The target is an ECF-subfamily RNA polymerase sigma-70 factor from Cytophagales.

Target sequence: MKSDFQGFLDNNHRIIAKVCRIYTDSTEDFNDYYQECIVQLWRSFDTFRGASKLSTWTYRVCLNVCLSQLRSKKRTIPTENREIPDIIDEDSALQEERVQELYKAIKLLRESDRAIILLYLEEKSYKEMAEILGITVTNVGAKVNRVKAQLKKIIDERFGH

Starting nanobody, numbered sequentially along the chain: QVQLQESGGGLVQPGGSLRLSCAASGFTLGFSSMNWVRQAPGEGREWVSSILVVFDLEYYADSVKGRFTIARDNVKNTLYLLMDSLKSDDTAVYYCARSRSLRPRILEYYDSWGQGTQVTVSS

This is the structural model for those sequences.
Amino acid sequence: MKSDFQGFLDNNHRIIAKVCRIYTDSTEDFNDYYQECIVQLWRSFDTFRGASKLSTWTYRVCLNVCLSQLRSKKRTIPTENREIPDIIDEDSALQEERVQELYKAIKLLRESDRAIILLYLEEKSYKEMAEILGITVTNVGAKVNRVKAQLKKIIDERFGH
Amino acid sequence: QVQLQESGGGLVQPGGSLRLSCAASGFTLGFSSMNWVRQAPGEGREWVSSILVVFDLEYYADSVKGRFTIARDNVKNTLYLLMDSLKSDDTAVYYCARSRSLRPRILEYYDSWGQGTQVTVSS
């Protein structure tokens, strides 16, 4: 059990980090959310096996953890000075100015809408997104269109002139 | 090394259509902000259209909205500009460019440019 879970973690830590990054603004919060994701994944690891696709389960658990943590934690001050967590630095595409701007724009979306855009960026099919989010494929399509329109407006207004 | 090569320009009658292509090498279009810019004789550069490729978010100058379509083919790593209902005012050298920023209209951030392709609309 524990060696199987460590192998899972070694292969899937980037999914966990990506989800935690879009819901946190500090290294402290990222580490807290990341560790809670690991705890919840560990707790359900044996029950999960054979029940669904590994990536679907991983995203579902991590998204539920991050949204739950965000709802229970009051945010009093936005912190523009906090550093982006280093775990993502292993992906060189995430260091580019365009990618940093993209994450800033995503964080201006409502928390529930960030999950849609993350899964779209991870190239999940609408069927996979529906399974992860627990909604219909039709609802995913409608949400993707609405959130992309919101993102277009954010990028034009905050980064364009 | 990043390279952009435009093609597909030419001479066309008013009301005609052209498809411009921009072949990209040295990077993938996926997370790129890709742009079309034109320069008419004796004038400055004018932003035409942009796409944030990963989301298929398209932006157009008012002068071309409804007539021009920006598109891409990620497999061929190629950007397109589909130009319909061409007017004499569309006569220009057309450049494709990549931006280091998501900002669609700020040419100062464009870090890679092609050599351009001439479009001439006779009136």

All structures and binding effects here are computed, and would need experiments to confirm them.

## Trial 1: Arginine to lysine

Does R100K tend to improve binding or spoil it? It is predicted to do neither. The binder's R100, in CDR3, forms a salt bridge with target E97, while lysine only grazes target E97 and R98. That particular bridge seems dispensable, at least when the positive charge stays. The starting design remains the current lead.

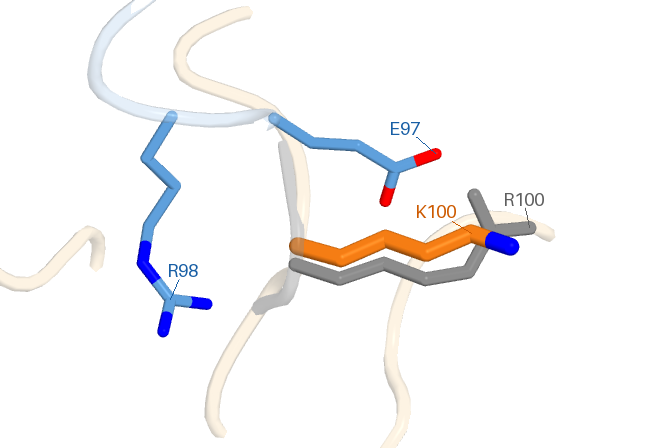
R100K beside target E97 and R98, with the old side chain gray, the new one orange and target residues blue. Only one of the repeated predictions is pictured each time, with dashes for its possible hydrogen bonds; the discussion ignores those that don't recur across predictions.

## Trial 2: Changes in CDR1 and CDR3

Should a variant with S32T, S33R, R98E and S99M bind worse than the current lead? Yes, it is predicted to. In the lead, the binder's S32 and S33 make little contact, its S99 backbone hydrogen-bonds to target R98, and its own R98 sits near that same positive residue. Reversing a like charge looks sensible, but the variant has no reliable pose, and the four effects can't be separated.

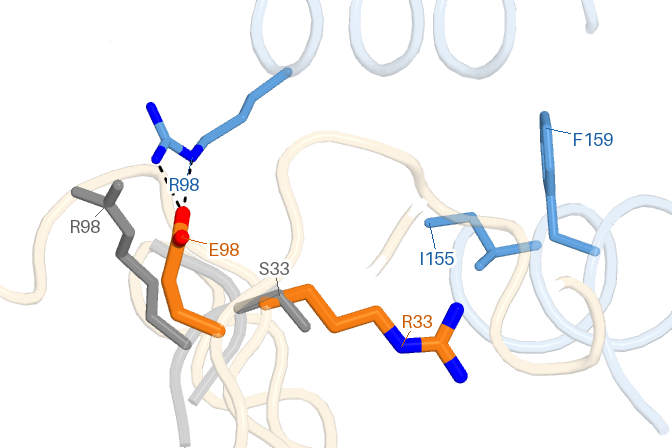
S33R and R98E with target R98, I155 and F159.

## Trial 3: Proline in CDR2

Does Y59P improve binding? No, predicted binding gets far worse. The binder's Y59 lies against target K152 and D156 and hydrogen-bonds to the K152 backbone. The variant can't be placed with confidence, but proline probably gives up those contacts and may also distort the binder's backbone.

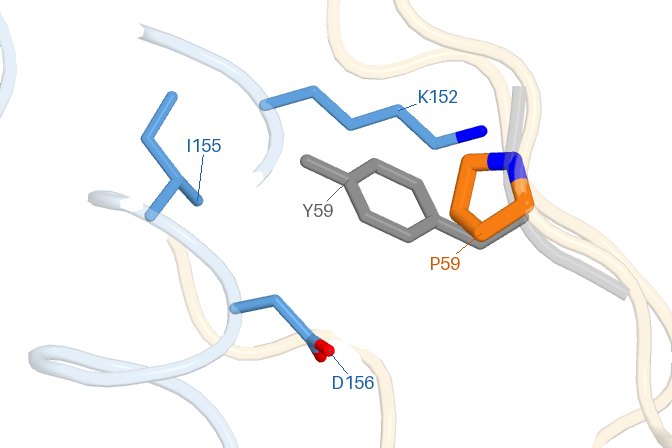
Y59P overlaid on the earlier pose, near target K152, I155 and D156.

## Trial 4: Changes in CDR2 and CDR3

How do F55N, E58A, R98Y and R105K rate together? Very harmful, by prediction. In the lead, F55 nestles among target L102, I117, Y120, L121 and L151, the E58 backbone bonds to target K152, and R105 pairs with target D156. No dependable pose emerges for the variant. Polar asparagine on that greasy patch is a plausible culprit, though it isn't tested alone.

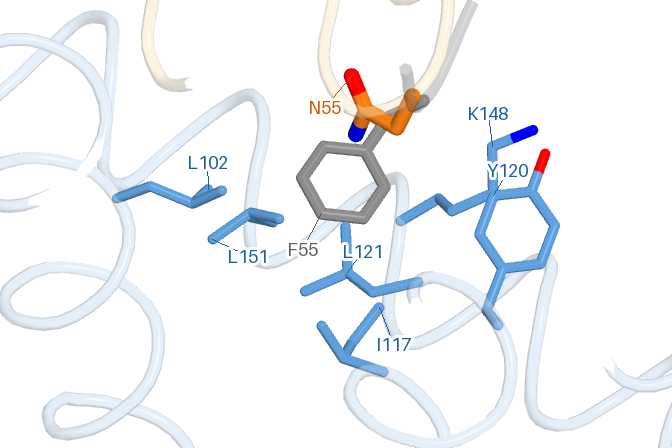
F55N overlaid on the earlier pose, among target L102, I117, Y120, L121, K148 and L151.

## Trial 5: Moving charges around

Do D56S, Y59E, S99K and I106V help or hurt? They are predicted to hurt badly. The binder's D56 has no steady partner, I106 rests on target H161, and S99 bonds through its backbone. Y59E swaps the ring on target K152 and D156 for an acid that D156 might repel. With four mutations and an uncertain pose, that remains a guess.

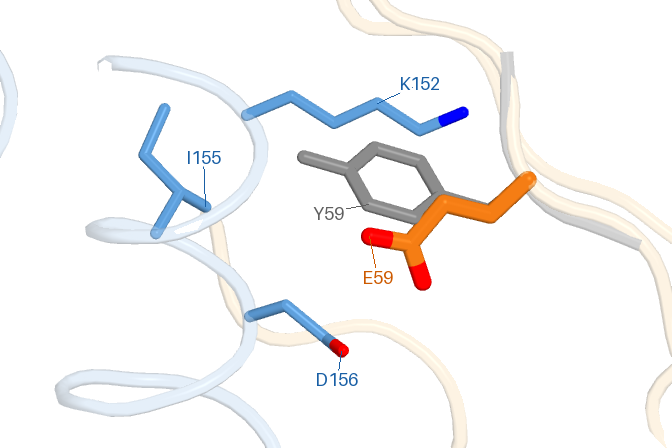
Y59E overlaid on the earlier pose, beside target K152, I155 and D156.

## Trial 6: Four polar positions

Should E58A, S101N, R105Y and D111S leave the binder worse off? Yes, modelled binding is far worse. The binder's S101 hydrogen-bonds to target E101 and its R105 forms a salt bridge with target D156, while E58 uses its backbone and D111 has no lasting contact. Tyrosine cannot keep that bridge, but without a trustworthy pose the cause stays open.

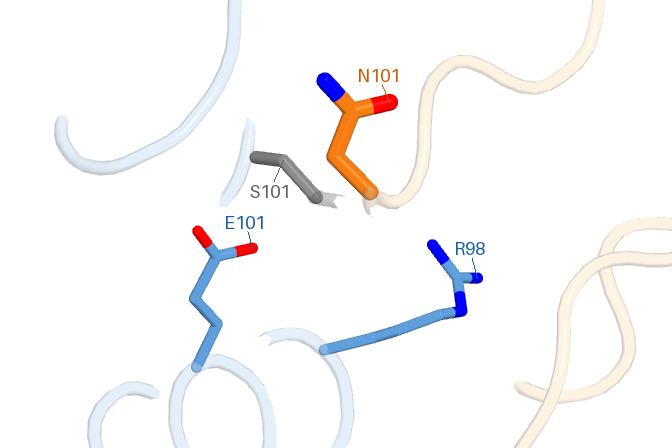
S101N with target R98 and E101.

## Trial 7: Phenylalanine at 103

Does R103F improve binding? No, it makes predicted binding much worse. The binder's R103, in CDR3, leans on target F159 and hydrogen-bonds to its backbone. Pairing two aromatic rings sounds attractive, yet the variant finds no clear binding position. A broad, rigid ring may not fit where flexible arginine does.

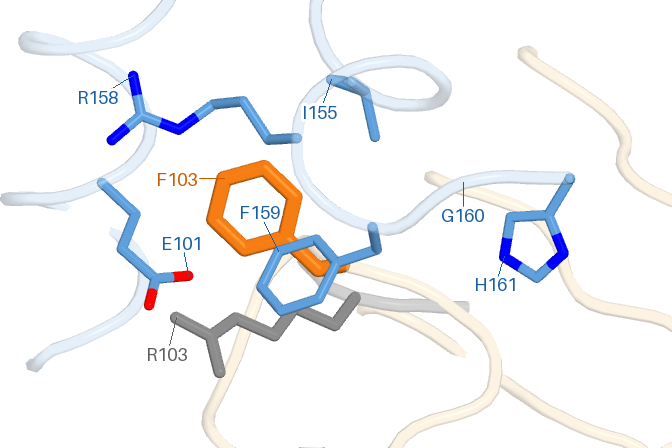
R103F with target E101, I155 and R158 through H161.

## Trial 8: Glutamate at 100

How does R100E rate as a mutation? It is predicted to be very harmful. An acid replaces the binder's salt-bridge partner for target E97, and the pose becomes uncertain. Since lysine is tolerated without the bridge, repulsion from E97 is a likelier explanation than the missing bond.

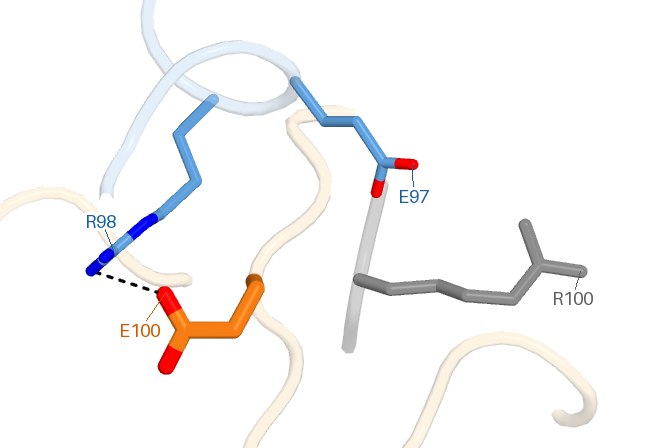
R100E beside target E97 and R98.

## Trial 9: Tryptophan at 102

Does L102W strengthen binding or weaken it? Neither, by prediction. The binder's L102 touches target R98, E101, L102 and I155, and tryptophan keeps most of that packing, plus the backbone bond to E101. The pose shifts, however. Binder F55 trades target L102 and I117 for K152 and I155, and binder V54 leaves target L121. The extra bulk seems to be accommodated without benefit, so leucine stays.

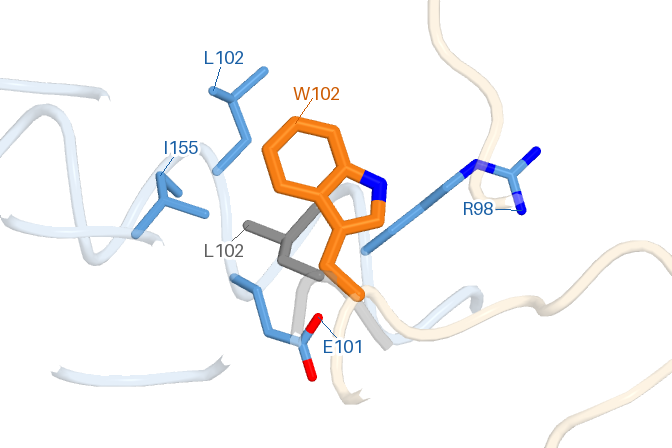
L102W among target R98, E101, L102 and I155.

## Trial 10: Tyrosine at 103

Should R103Y bind worse than the current lead? Yes, weaker binding is expected. Tyrosine's hydroxyl could in principle replace arginine's hydrogen bond to the target F159 backbone, but no convincing pose supports that. Together with R103F, this suggests that aromatic rings suit the position poorly.

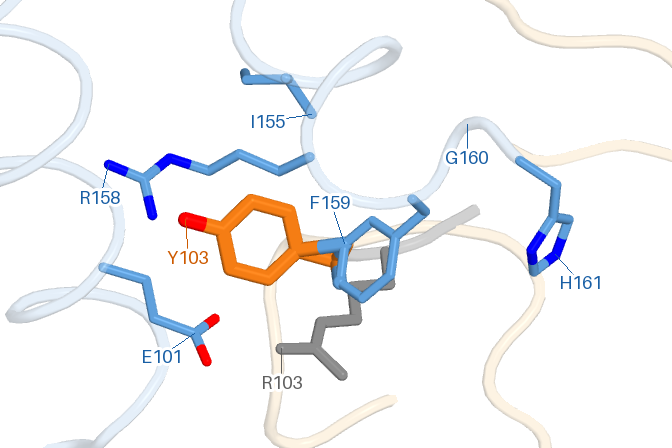
R103Y with target E101, I155 and R158 through H161.

## Trial 11: Arginine in CDR1

Does G30R improve binding? Yes, it is predicted to. The binder's G30 has no stable contact, whereas arginine reaches target E123, lies against it and forms a salt bridge. It also hydrogen-bonds to the target L121 backbone. The long, positive side chain apparently recruits an unused acidic loop residue without costing other contacts. G30R joins the current lead.

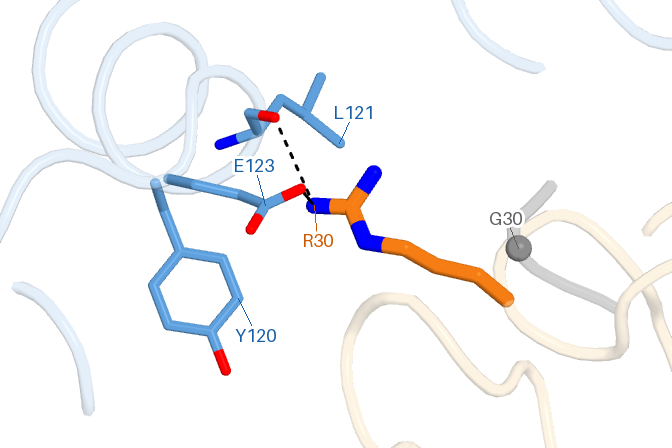
G30R with target Y120, L121 and E123.

## Trial 12: Proline at 103

How does R103P rate? Neutral, according to the prediction. Proline loses the binder's hydrogen bond to target F159 but still rests against that residue. The bond therefore looks optional in this lead, which points to shape or bulk as the trouble with the aromatics. The lead keeps R103.

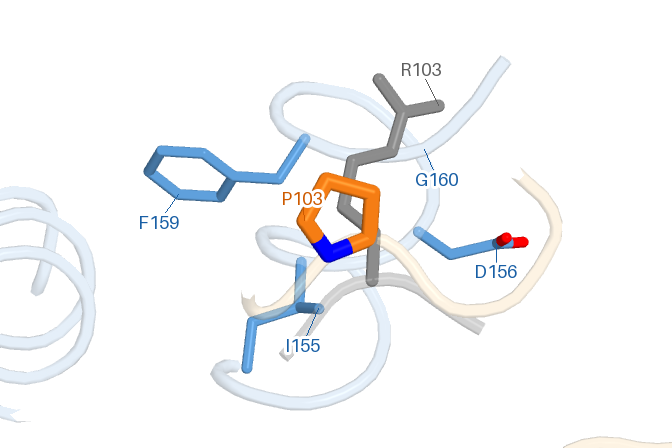
R103P near target I155, D156, F159 and G160.

## Trial 13: Asparagine at 101

Does S101N alone help or hurt? Predicted binding hardly moves. The binder's hydrogen bond switches from target E101 to E97, and asparagine touches both acids, with small adjustments elsewhere in CDR3. This looks like an even trade between polar contacts, and it isn't carried forward.

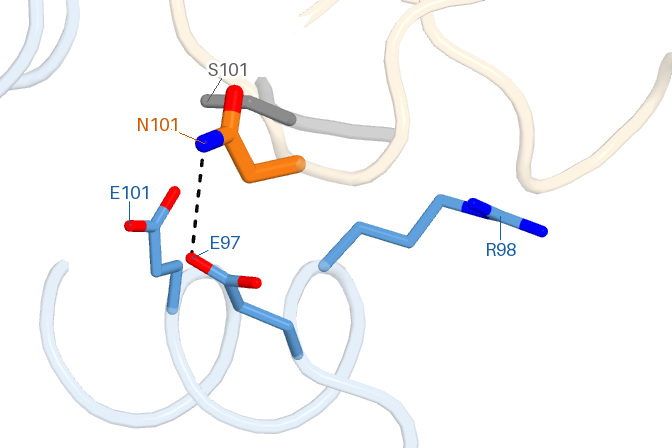
S101N beside target E97, R98 and E101.

## Trial 14: Size and charge in two loops

Should F31Y, S32D, S99R and L102A weaken binding? Yes, the variant is predicted to bind worse. The binder's new D32 gains a salt bridge with target R98, but Y31 loses the backbone bond F31 makes there, and R99 only brushes target H161. Binder A102 keeps its backbone bond while giving up leucine's packing on target E101, L102, I155 and F159. The bridge from binder R105 to target D156 also goes. Lost packing may outweigh the new charge pair, though no mutation is isolated.

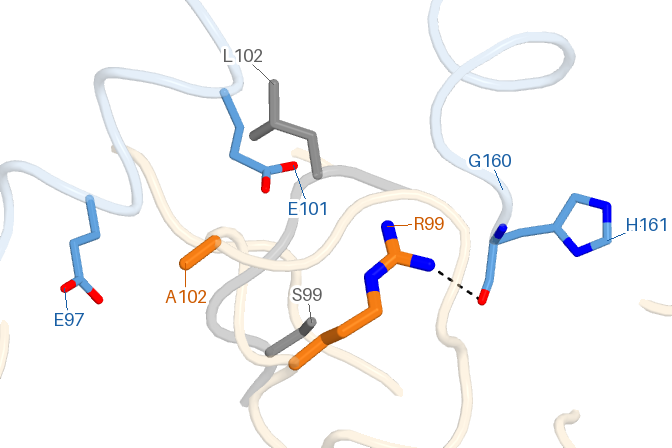
L102A and S99R with target E97, E101, G160 and H161, the old binder overlaid on the new pose.

## Trial 15: Tyrosine at 32

Does S32Y improve binding? Yes, modelled binding improves. The binder's S32 scarcely reaches target R98, while tyrosine lies against it, and aromatic rings are good partners for arginine's flat, charged tip. The binder's own R98 also no longer sits close to target R98, and binder V54 and F55 gain packing on target L102 and I106, respectively. These gains seem to outweigh lost hydrogen bonds to target E101. The current lead now carries G30R and S32Y.

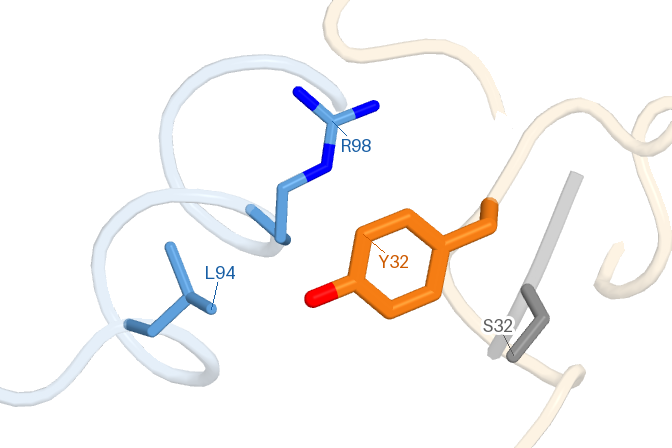
S32Y with target L94 and R98.

## Trial 16: Changes in all three loops

How do R30G, F55Y, R100I and S101E rate together? Very harmful, by prediction, and the pose is unresolved. R30G removes the binder's arginine that pairs with target E123, undoing an earlier gain. F55Y brings a hydroxyl to the hydrophobic patch, while R100I and S101E make CDR3 more negative near target E97 and E101. Any of these could contribute.

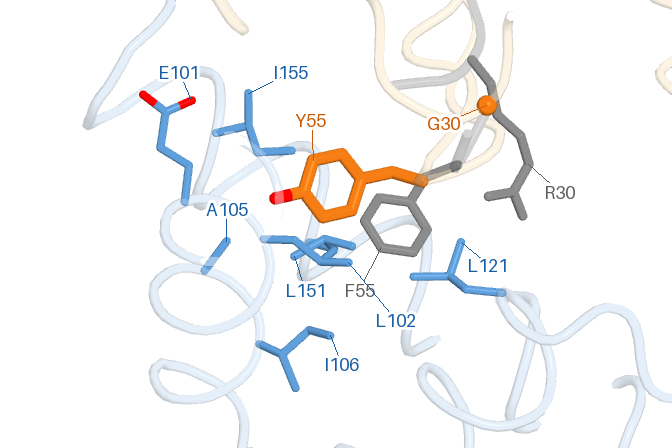
F55Y and R30G with target residues including L102, I106, L121 and L151.

## Trial 17: Tyrosine at 104

Does P104Y improve binding or spoil it? It is expected to do neither. The binder's P104 rests on target D156, while tyrosine hydrogen-bonds to D156 and touches target I155 and G160. Neighbouring residues gain contacts too, but binder F31 and R100 lose backbone bonds to target R98, and the two chains' L102 residues separate. The changes appear to cancel, and the lead stands.

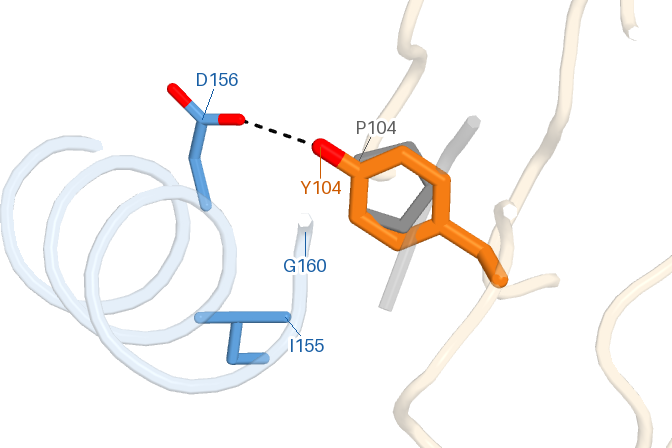
P104Y beside target I155, D156 and G160.

## Trial 18: Relocating rings

Should a variant with F55L, L57F, P104Y and I106Q bind worse than the current lead? No, it is predicted to bind better, and all four mutations are kept. In CDR2, the smaller L55 covers less of the hydrophobic patch but holds target Y120 and L121 and its backbone bond to K148. Binder F57 keeps leucine's contacts with target K148, L151 and K152 and adds I155.

In CDR3, Y104 hydrogen-bonds to target D156, and Q106 bonds to the target H161 backbone, where the lead's isoleucine has no steady contact. Binder R100 and S101 regain their bonds to target E97 and E101, while R105 loses its salt bridge. P104Y is neutral alone, so the gain probably needs at least one of the other mutations.

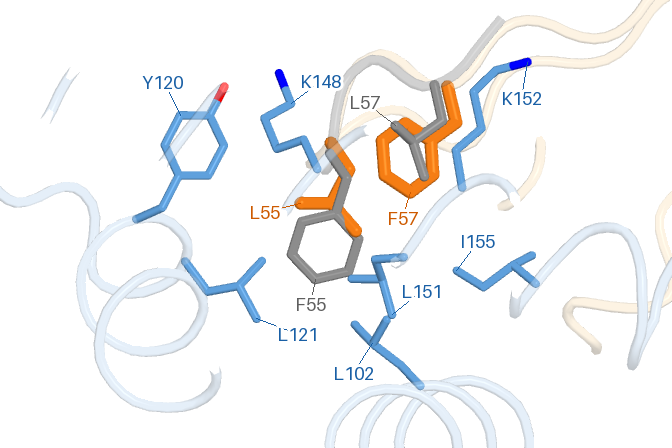
F55L and L57F with target L102, Y120, L121, K148, L151, K152 and I155.

## What this target wants

The best design overall carries G30R, S32Y, F55L, L57F, P104Y and I106Q. Its interface is modelled with confidence, and it is predicted to bind far better than the starting nanobody.

Final sequence: QVQLQESGGGLVQPGGSLRLSCAASGFTLRFYSMNWVRQAPGEGREWVSSILVVLDFEYYADSVKGRFTIARDNVKNTLYLLMDSLKSDDTAVYYCARSRSLRYRQLEYYDSWGQGTQVTVSS

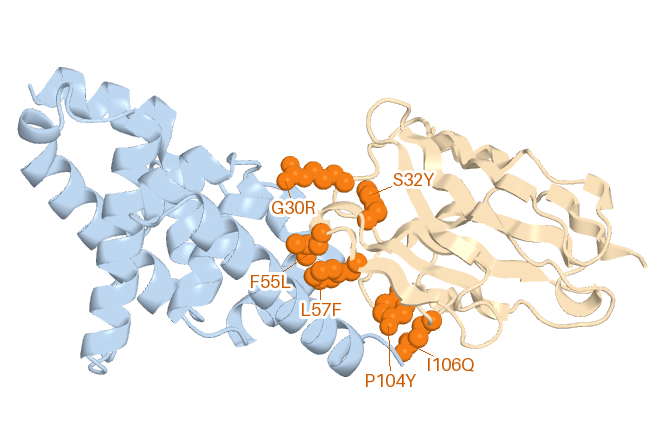
The final complex, with the target pale blue, the binder pale orange and the side chains that differ from the start as orange spheres.

In CDR1, the predictions favor arginine at 30 to reach target E123 and tyrosine at 32 to lie against target R98, the two gains traceable to single mutations. In CDR2, they favor hydrophobic side chains at 55 and 57 for target Y120, L121, L151 and I155, with tyrosine at 59 against target K152 and D156.

In CDR3, they favor a positive residue at 100 and a small, uncharged polar one at 101, near target E97 and E101. Binder position 102 suits a sizeable hydrophobic side chain, and hydrogen-bonding residues at 104 and 106 do well as part of the final combination.

The predictions argue against an acid at binder position 100, aromatic rings at 103 and proline at 59. A polar residue at 55 or alanine at 102 also looks risky, although those appear only alongside other mutations.